Client: A glutamine in one of the target's helices meets the starting nanobody in both ways, lying against a tryptophan while its backbone hydrogen-bonds to an arginine. The target is a helix-turn-helix transcriptional regulator from Sphingomonadales, possibly just one domain of it.

Target sequence: MRNGTYAPATLTHREIEILAMIANGLSAKEAAQSIGIAPRTVERHVENVRMKMRARNRVHMVTCAVGQGMLTVEPAGHAIAIEQMQQELDFH

Starting nanobody: QVQLQESGGGLVQPGGSLRLSCAASGSISSLRSTGWYRQPPGKQREWVATIQSDGRLRYADSVKGRFAISRDNAKNTVYLQMNDLKPEDTAVYYCNAIRRGALSWGQGTQVTVSS

Backbone model:
């Protein structure tokens, strides 16, 4: 797992993408269909995120992610992942 | 949120063809994926086809070889070309899209294949 000054916690880009989908209410099946991977693979990524966030369950995981600044929630209830690509752009 | 509007549904005989369109508000090139689902009478909505941001196309087994999904980025429109239609293809067809992890649906367009 790559670490750096600009990286938030140890989540990968795929984990952040899936976290955003789950936070917006998609099932693992819906997320899997959207990005072309198996639902079981989505579930594995969610469990990895949950473990990395030290969360008890998916609801707690989303709450932790908001509290750590990985997600922001708009008034309408839409979750937006904080841009993780800033680190890559800053290296140029 | 992306707004989506389907069109092109109608009544067609078995063996016939239709092309469905899904017009999106804003650029479809920024969408993670767009796709088509259908809901046959009295049944649950089922996946039909998806086009991903990297250009990959995926189809349900029941429509492979008969349906083709495509997009026109200049027109912000996704298409579903449906050939060799069968009575079991009768359904309300919905398009959907994912942007920034959020899922949006269109309102649906009716396709009826009647012998």
């Amino acid at each position: 797992m790559r670490n750096g000054t600009y990286a938030p916690a140890t989540l990968t880009h795929r984990e952040i993408e899936i976290l955003a989908m789950i936070a917006n209410g998609l099932s693992a099946k819906e997320a899997a269909q959207s990005i072309g991977i198996a639902p079981r693979t989505v579930e594995r990524h969610v469990e990895n995120v949950r473990m990395k966030m030290r969360a008890r369950n998916r609801v707690h995981m989303v709450t932790c992610a908001v509290g750590q600044g990985m997600l922001t929630v708009e008034p309408a209830g839409h979750a937006i992942a904080i841009e993780q690509m800033q680190q890559e752009l800053d290296f140029h | 949120q992306v707004q989506l509007q389907e069109s092109g549904g109608g009544l067609v005989q078995p063996g016939g063809s239709l092309r469905l369109s899904c017009a999106a508000s804003g650029s479809i090139s920024s969408l993670r994926s767009t796709g088509w689902y259908r809901q046959p009478p009295g049944k649950q909505r089922e996946w039909v086809a998806t086009i991903q941001s990297d250009g990959r196309l995926r189809y349900a087994d029941s429509v492979k070889g008969r349906f083709a999904i495509s997009r026109d980025n200049a027109k912000n429109t996704v298409y579903l070309q449906m050939n060799d239609l069968k009575p079991e293809d009768t359904a309300v067809y919905y398009c959907n899209a994912i942007r920034r992890g959020a899922l949006s649906w269109g309102q649906g367009t009716q396709v009826t294949v009647s012998s």

What else holds the pair together?

Consultant: The structures and outcomes here all come from computer prediction, not from experiment. Numbering runs sequentially along each chain, with no antibody scheme. That glutamine is target Q33, and its partners are binder W47 and R58. In the nanobody's first binding loop, CDR1, R32 forms a salt bridge with target E17, though it also sits near the positive charge of target R14. CDR2 meets target I35 and G36, and CDR3 lies against target L26 and S34.

Client: What does A102I do? Binder A102, in CDR3, only grazes target N24.

Consultant: Predicted binding is improved. The isoleucine rests against target N24 and H78, probably filling space that alanine's methyl group leaves open. This mutant becomes the current lead.

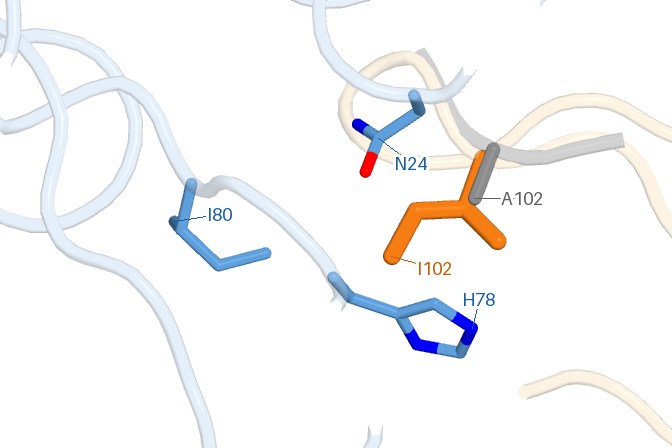
A102I beside target N24, H78 and I80, with the old side chain gray, the new one orange and target residues blue. Throughout, dashed lines are the polar contacts of just the one model drawn; a bond that most other predictions lack is treated as absent in the text.

Client: Next door, binder L103 leans on target L26. What about L103I?

Consultant: It comes out behind in the prediction. Isoleucine still meets target L26, and binder S33 gains contact with target S34. Branching closer to the backbone may simply fit this spot less well.

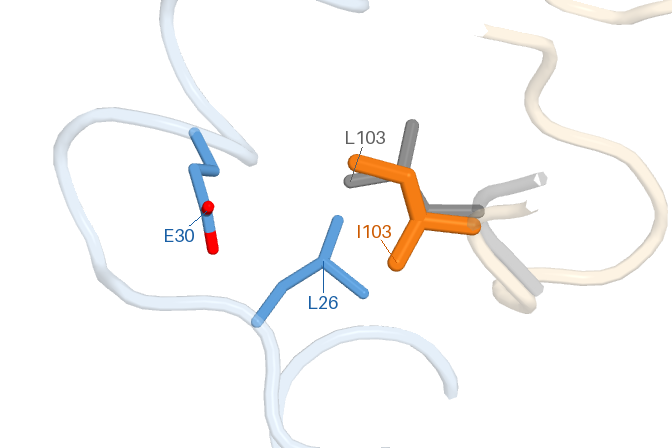
L103I with target L26 and E30.

Client: In CDR2, binder R56 hydrogen-bonds to the backbone of target I35 and G36. How does R56W fare?

Consultant: Computed binding goes down sharply, and the nanobody can no longer be placed reliably. A rigid double ring may be hard to accommodate beside that backbone.

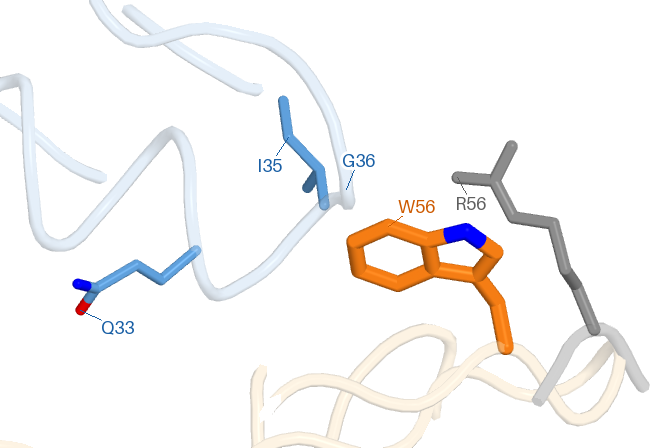
R56W with target Q33, I35 and G36.

Client: And S33V in CDR1, where the binder's serine hydrogen-bonds to the backbone of target S34?

Consultant: That is predicted to destabilize the complex greatly, leaving its arrangement uncertain. Valine has no hydroxyl to make the bond and adds a branch, and either could be responsible.

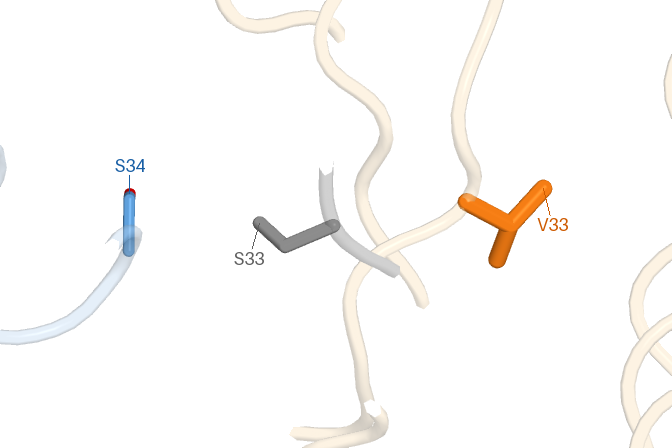
S33V laid onto the earlier design's pose, with target S34.

Client: Binder G101, in CDR3, bonds to target N24 through its own backbone. What happens with G101I?

Consultant: The modelled interaction gets much weaker, with no dependable structure. Glycine allows close approach and unusual backbone angles, both of which isoleucine may obstruct.

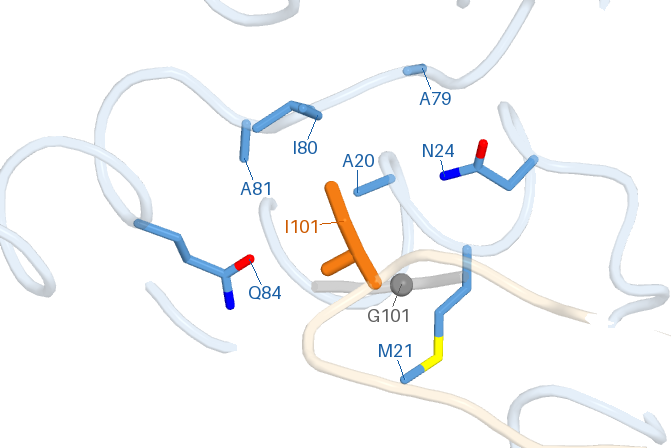
G101I with target residues including A20, M21 and N24.

Client: What if R56Y replaces the binder arginine that bonds to target I35 and G36?

Consultant: It falls far behind in the prediction, and no clear binding mode emerges. Tyrosine can donate a hydrogen bond, so its resemblance to tryptophan suggests trouble with aromatic bulk.

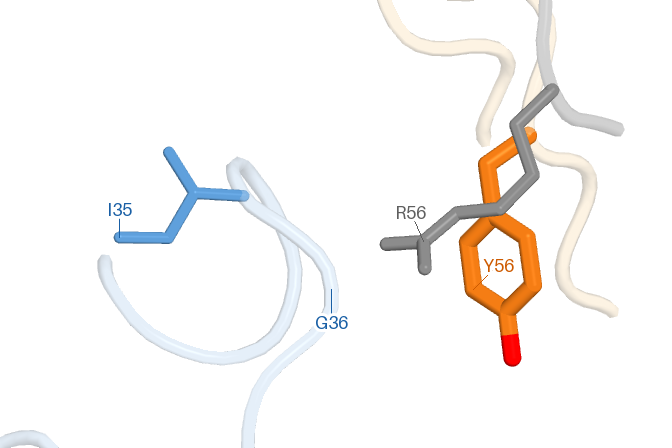
R56Y with target I35 and G36.

Client: How about L103N, at the binder's contact with target L26?

Consultant: Predicted binding is greatly reduced, and the docking becomes unreliable. Asparagine is near leucine in size, but its polar amide is probably a poor partner for a hydrocarbon side chain.

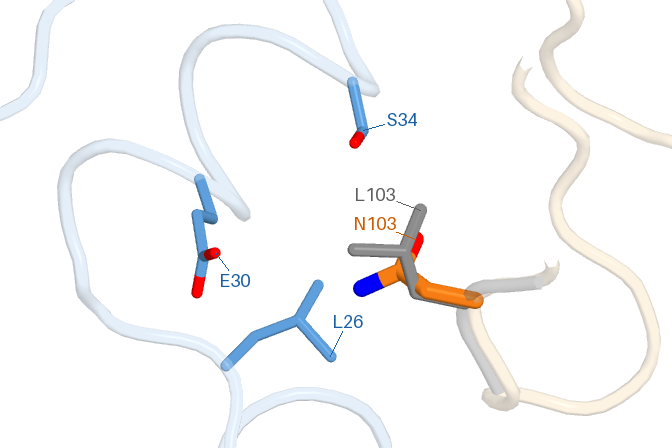
L103N laid onto the earlier design's pose, with target L26, E30 and S34.

Client: And G101R, at the binder glycine bonded to target N24?

Consultant: Computed binding drops steeply, without a trustworthy placement. A long, charged side chain may have nowhere to go where the loop runs so close to the target.

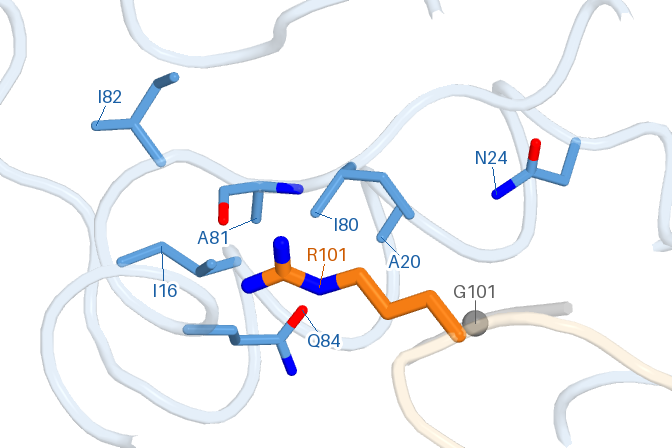
G101R laid onto the earlier design's pose, with target residues including A20, N24 and I80.

Client: In the current lead, binder Q52 in CDR2 touches target I35 and hydrogen-bonds to its backbone. What does Q52L give?

Consultant: The modelled interaction gets weaker. Leucine touches target I35 and G36 but cannot make that bond. Binder S33 gains contact with target S34, while binder R58 loses its bond to target Q33 and binder R100 leaves target I80 and E88. The cost may lie in this wider shift.

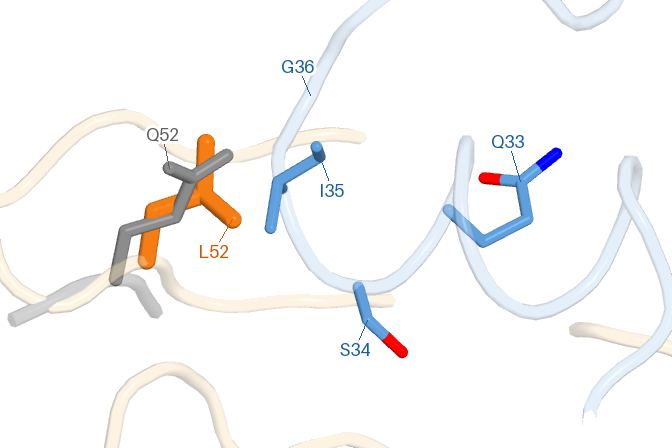
Q52L with target Q33, S34, I35 and G36.

Client: What about R56S, at the binder's link to the backbone of target I35 and G36?

Consultant: Predicted binding is essentially unchanged, although serine makes no lasting contact with the target. The arginine's bonds therefore look dispensable, and the aromatic mutants more likely suffer from what they add. The current lead keeps R56.

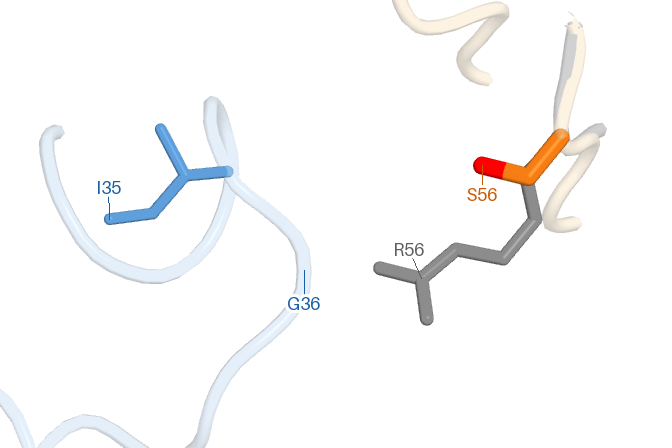
R56S with target I35 and G36.

Client: Binder G101 still has its backbone bond to target N24. How does G101D do?

Consultant: It is predicted to destabilize the complex severely, and the model cannot settle on a placement. With hydrophobic, positive and negative replacements all costly, losing glycine's compactness or flexibility seems a likelier cause than any particular charge.

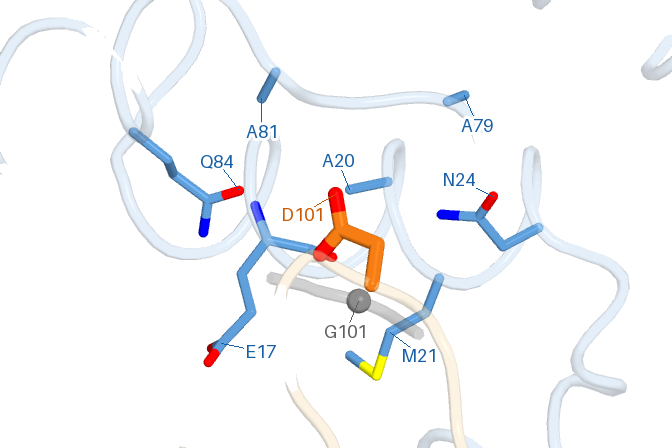
G101D laid onto the earlier design's pose, with target residues including E17, M21 and N24.

Client: Binder I98, in CDR3, sits against target M21 and S34. What about I98L?

Consultant: This mutant comes out ahead in the prediction. Leucine keeps target M21 and gives up S34, while binder L103 gains contact with target E30. Moving the branch outward may let the loop settle better. The current lead is now A102I/I98L.

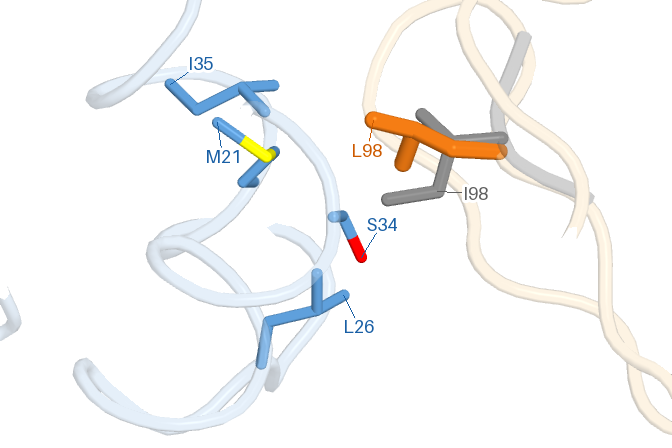
I98L with target M21, L26, S34 and I35.

Client: What does Q52L do on this background, where the binder's glutamine still touches and bonds to target I35?

Consultant: Computed binding stays about level. Leucine again meets target I35 and G36. Binder R58 moves its backbone partner from target Q33 to G36, and binder T50 picks up a bond to the Q33 backbone. That may compensate, so the same mutation can cost less in another context. The current lead retains Q52.

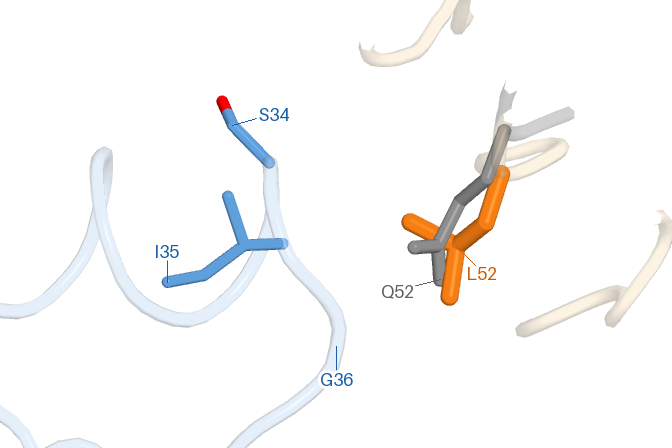
Q52L with target S34, I35 and G36.

Client: Binder L98 rests on target M21. What is the effect of L98K?

Consultant: The modelled interaction becomes far weaker, and its geometry is uncertain. Lysine probably brings a charge into a hydrophobic contact, where shedding its water is expensive.

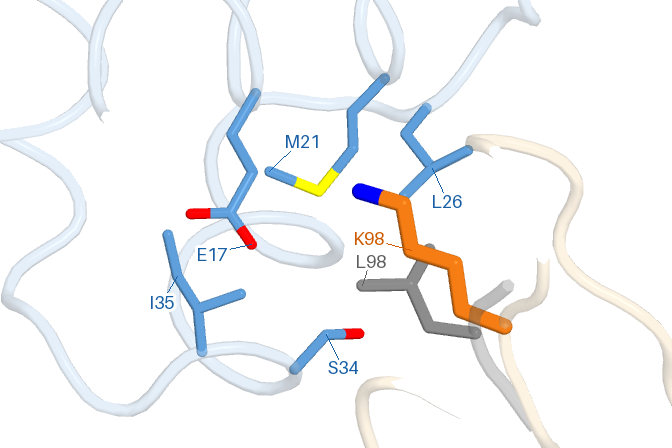
L98K laid onto the earlier design's pose, with target residues including M21, L26 and I35.

Client: And L98S, at that same contact with target M21?

Consultant: Predicted binding is heavily reduced, again with no credible placement. Serine is uncharged, but small and polar. Together, the variants suggest that target M21 needs a sizeable hydrophobic partner.

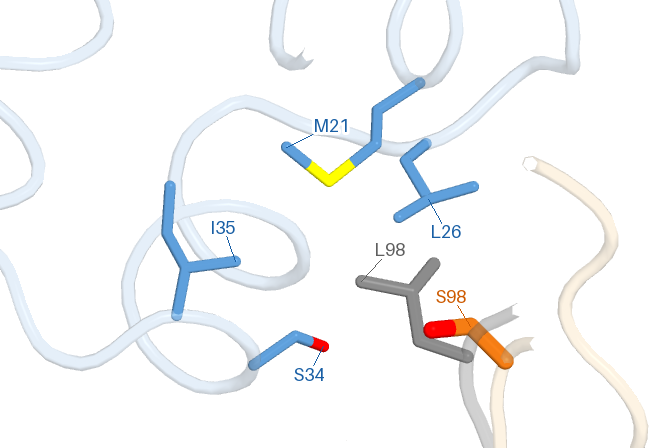
L98S laid onto the earlier design's pose, with target M21, L26, S34 and I35.

Client: Binder L103 now touches target L26 and E30. How does L103V compare?

Consultant: Computed binding goes down. Valine keeps target L26 but not E30, and binder Q52 loses its bond to target I35. Like isoleucine, it branches early and probably lacks leucine's reach.

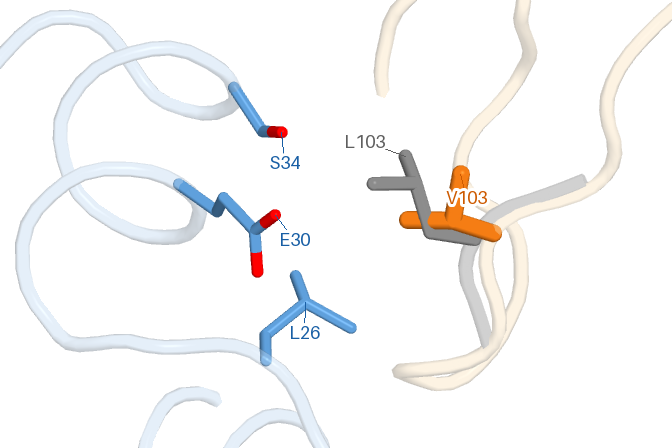
L103V with target L26, E30 and S34.

Client: What about L103K, beside the same target L26 and E30?

Consultant: It lands far behind in the prediction, with no reliable complex. Lysine could in principle pair with the glutamate, but as with asparagine, keeping a hydrophobic partner for target L26 appears to matter more.

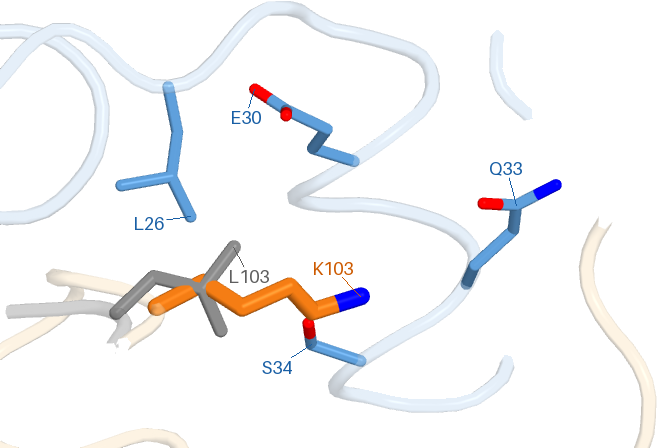
L103K laid onto the earlier design's pose, with target L26, E30, Q33 and S34.

Client: Binder R100, in CDR3, lies against target I80. What does R100G do?

Consultant: The modelled interaction is about as strong as before. Glycine only brushes target A20, N24, A79 and Q84. Binder R99 gains contact with target F91, while binder Q52 loses its bond to target I35 and binder L103 leaves target E30. These changes may offset one another. The current lead keeps R100.

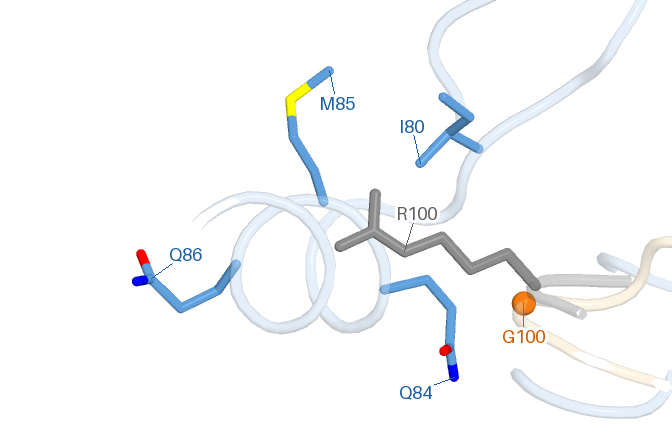
R100G with target I80, Q84, M85 and Q86.

Client: And G101H, where the binder's backbone bonds to target N24?

Consultant: Predicted binding is reduced, though less than with the other replacements here. Histidine preserves the bond and lies against target E17, A20 and M21. However, binder R32 loses its packing against target E17, and binder Q52 its bond to target I35. A side chain can apparently fit, but at its neighbours' expense. The contacts don't explain why histidine is better tolerated.

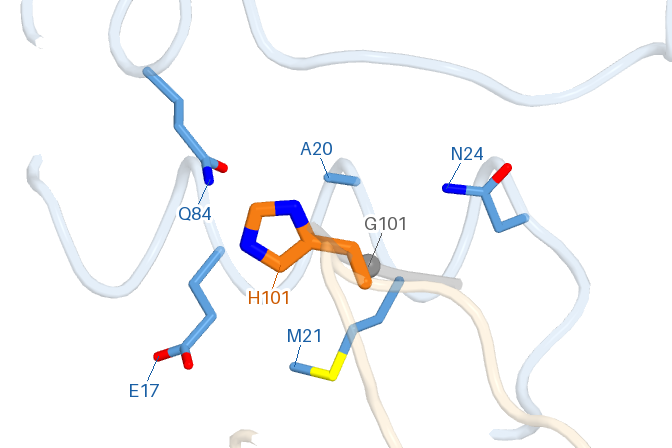
G101H with target E17, A20, M21, N24 and Q84.

Client: Which design is best overall?

Consultant: It is A102I/I98L, which comes out far ahead of the start in the prediction, with a moderately confident interface.

Final nanobody: QVQLQESGGGLVQPGGSLRLSCAASGSISSLRSTGWYRQPPGKQREWVATIQSDGRLRYADSVKGRFAISRDNAKNTVYLQMNDLKPEDTAVYYCNALRRGILSWGQGTQVTVSS

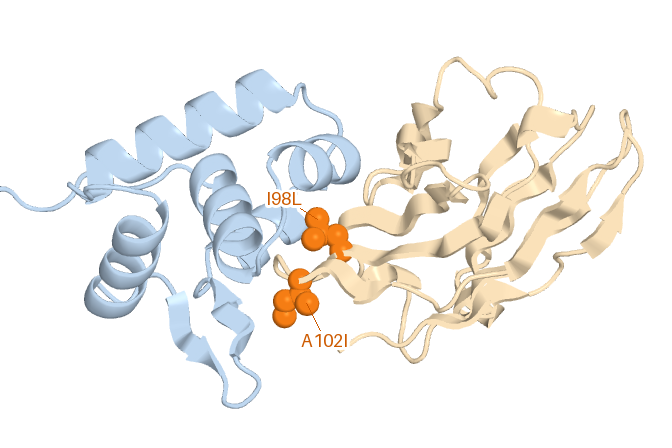
The whole final complex, with the target pale blue, the binder pale orange and the side chains that differ from the start as orange spheres.

Client: So what does this target want from a binder?

Consultant: The predictions favor well-shaped hydrophobic side chains in CDR3: leucine at binder position 98 for target M21, isoleucine at 102 for target N24 and H78, and leucine at 103 for target L26 and E30. They also favor glycine at binder position 101, bonded to target N24, and serine at 33, bonded to the target's S34 backbone.

Binder R32, W47 and R58 contact target E17, Q33 and G36, though their importance is untested. There is more freedom at binder position 56, which accepts serine, at 100, which accepts glycine, and at 52, which accepts leucine on one background. The predictions argue against polar or charged residues at binder positions 98 and 103, early branching at 103, aromatic rings at 56, valine at 33 and any of the side chains tried at 101.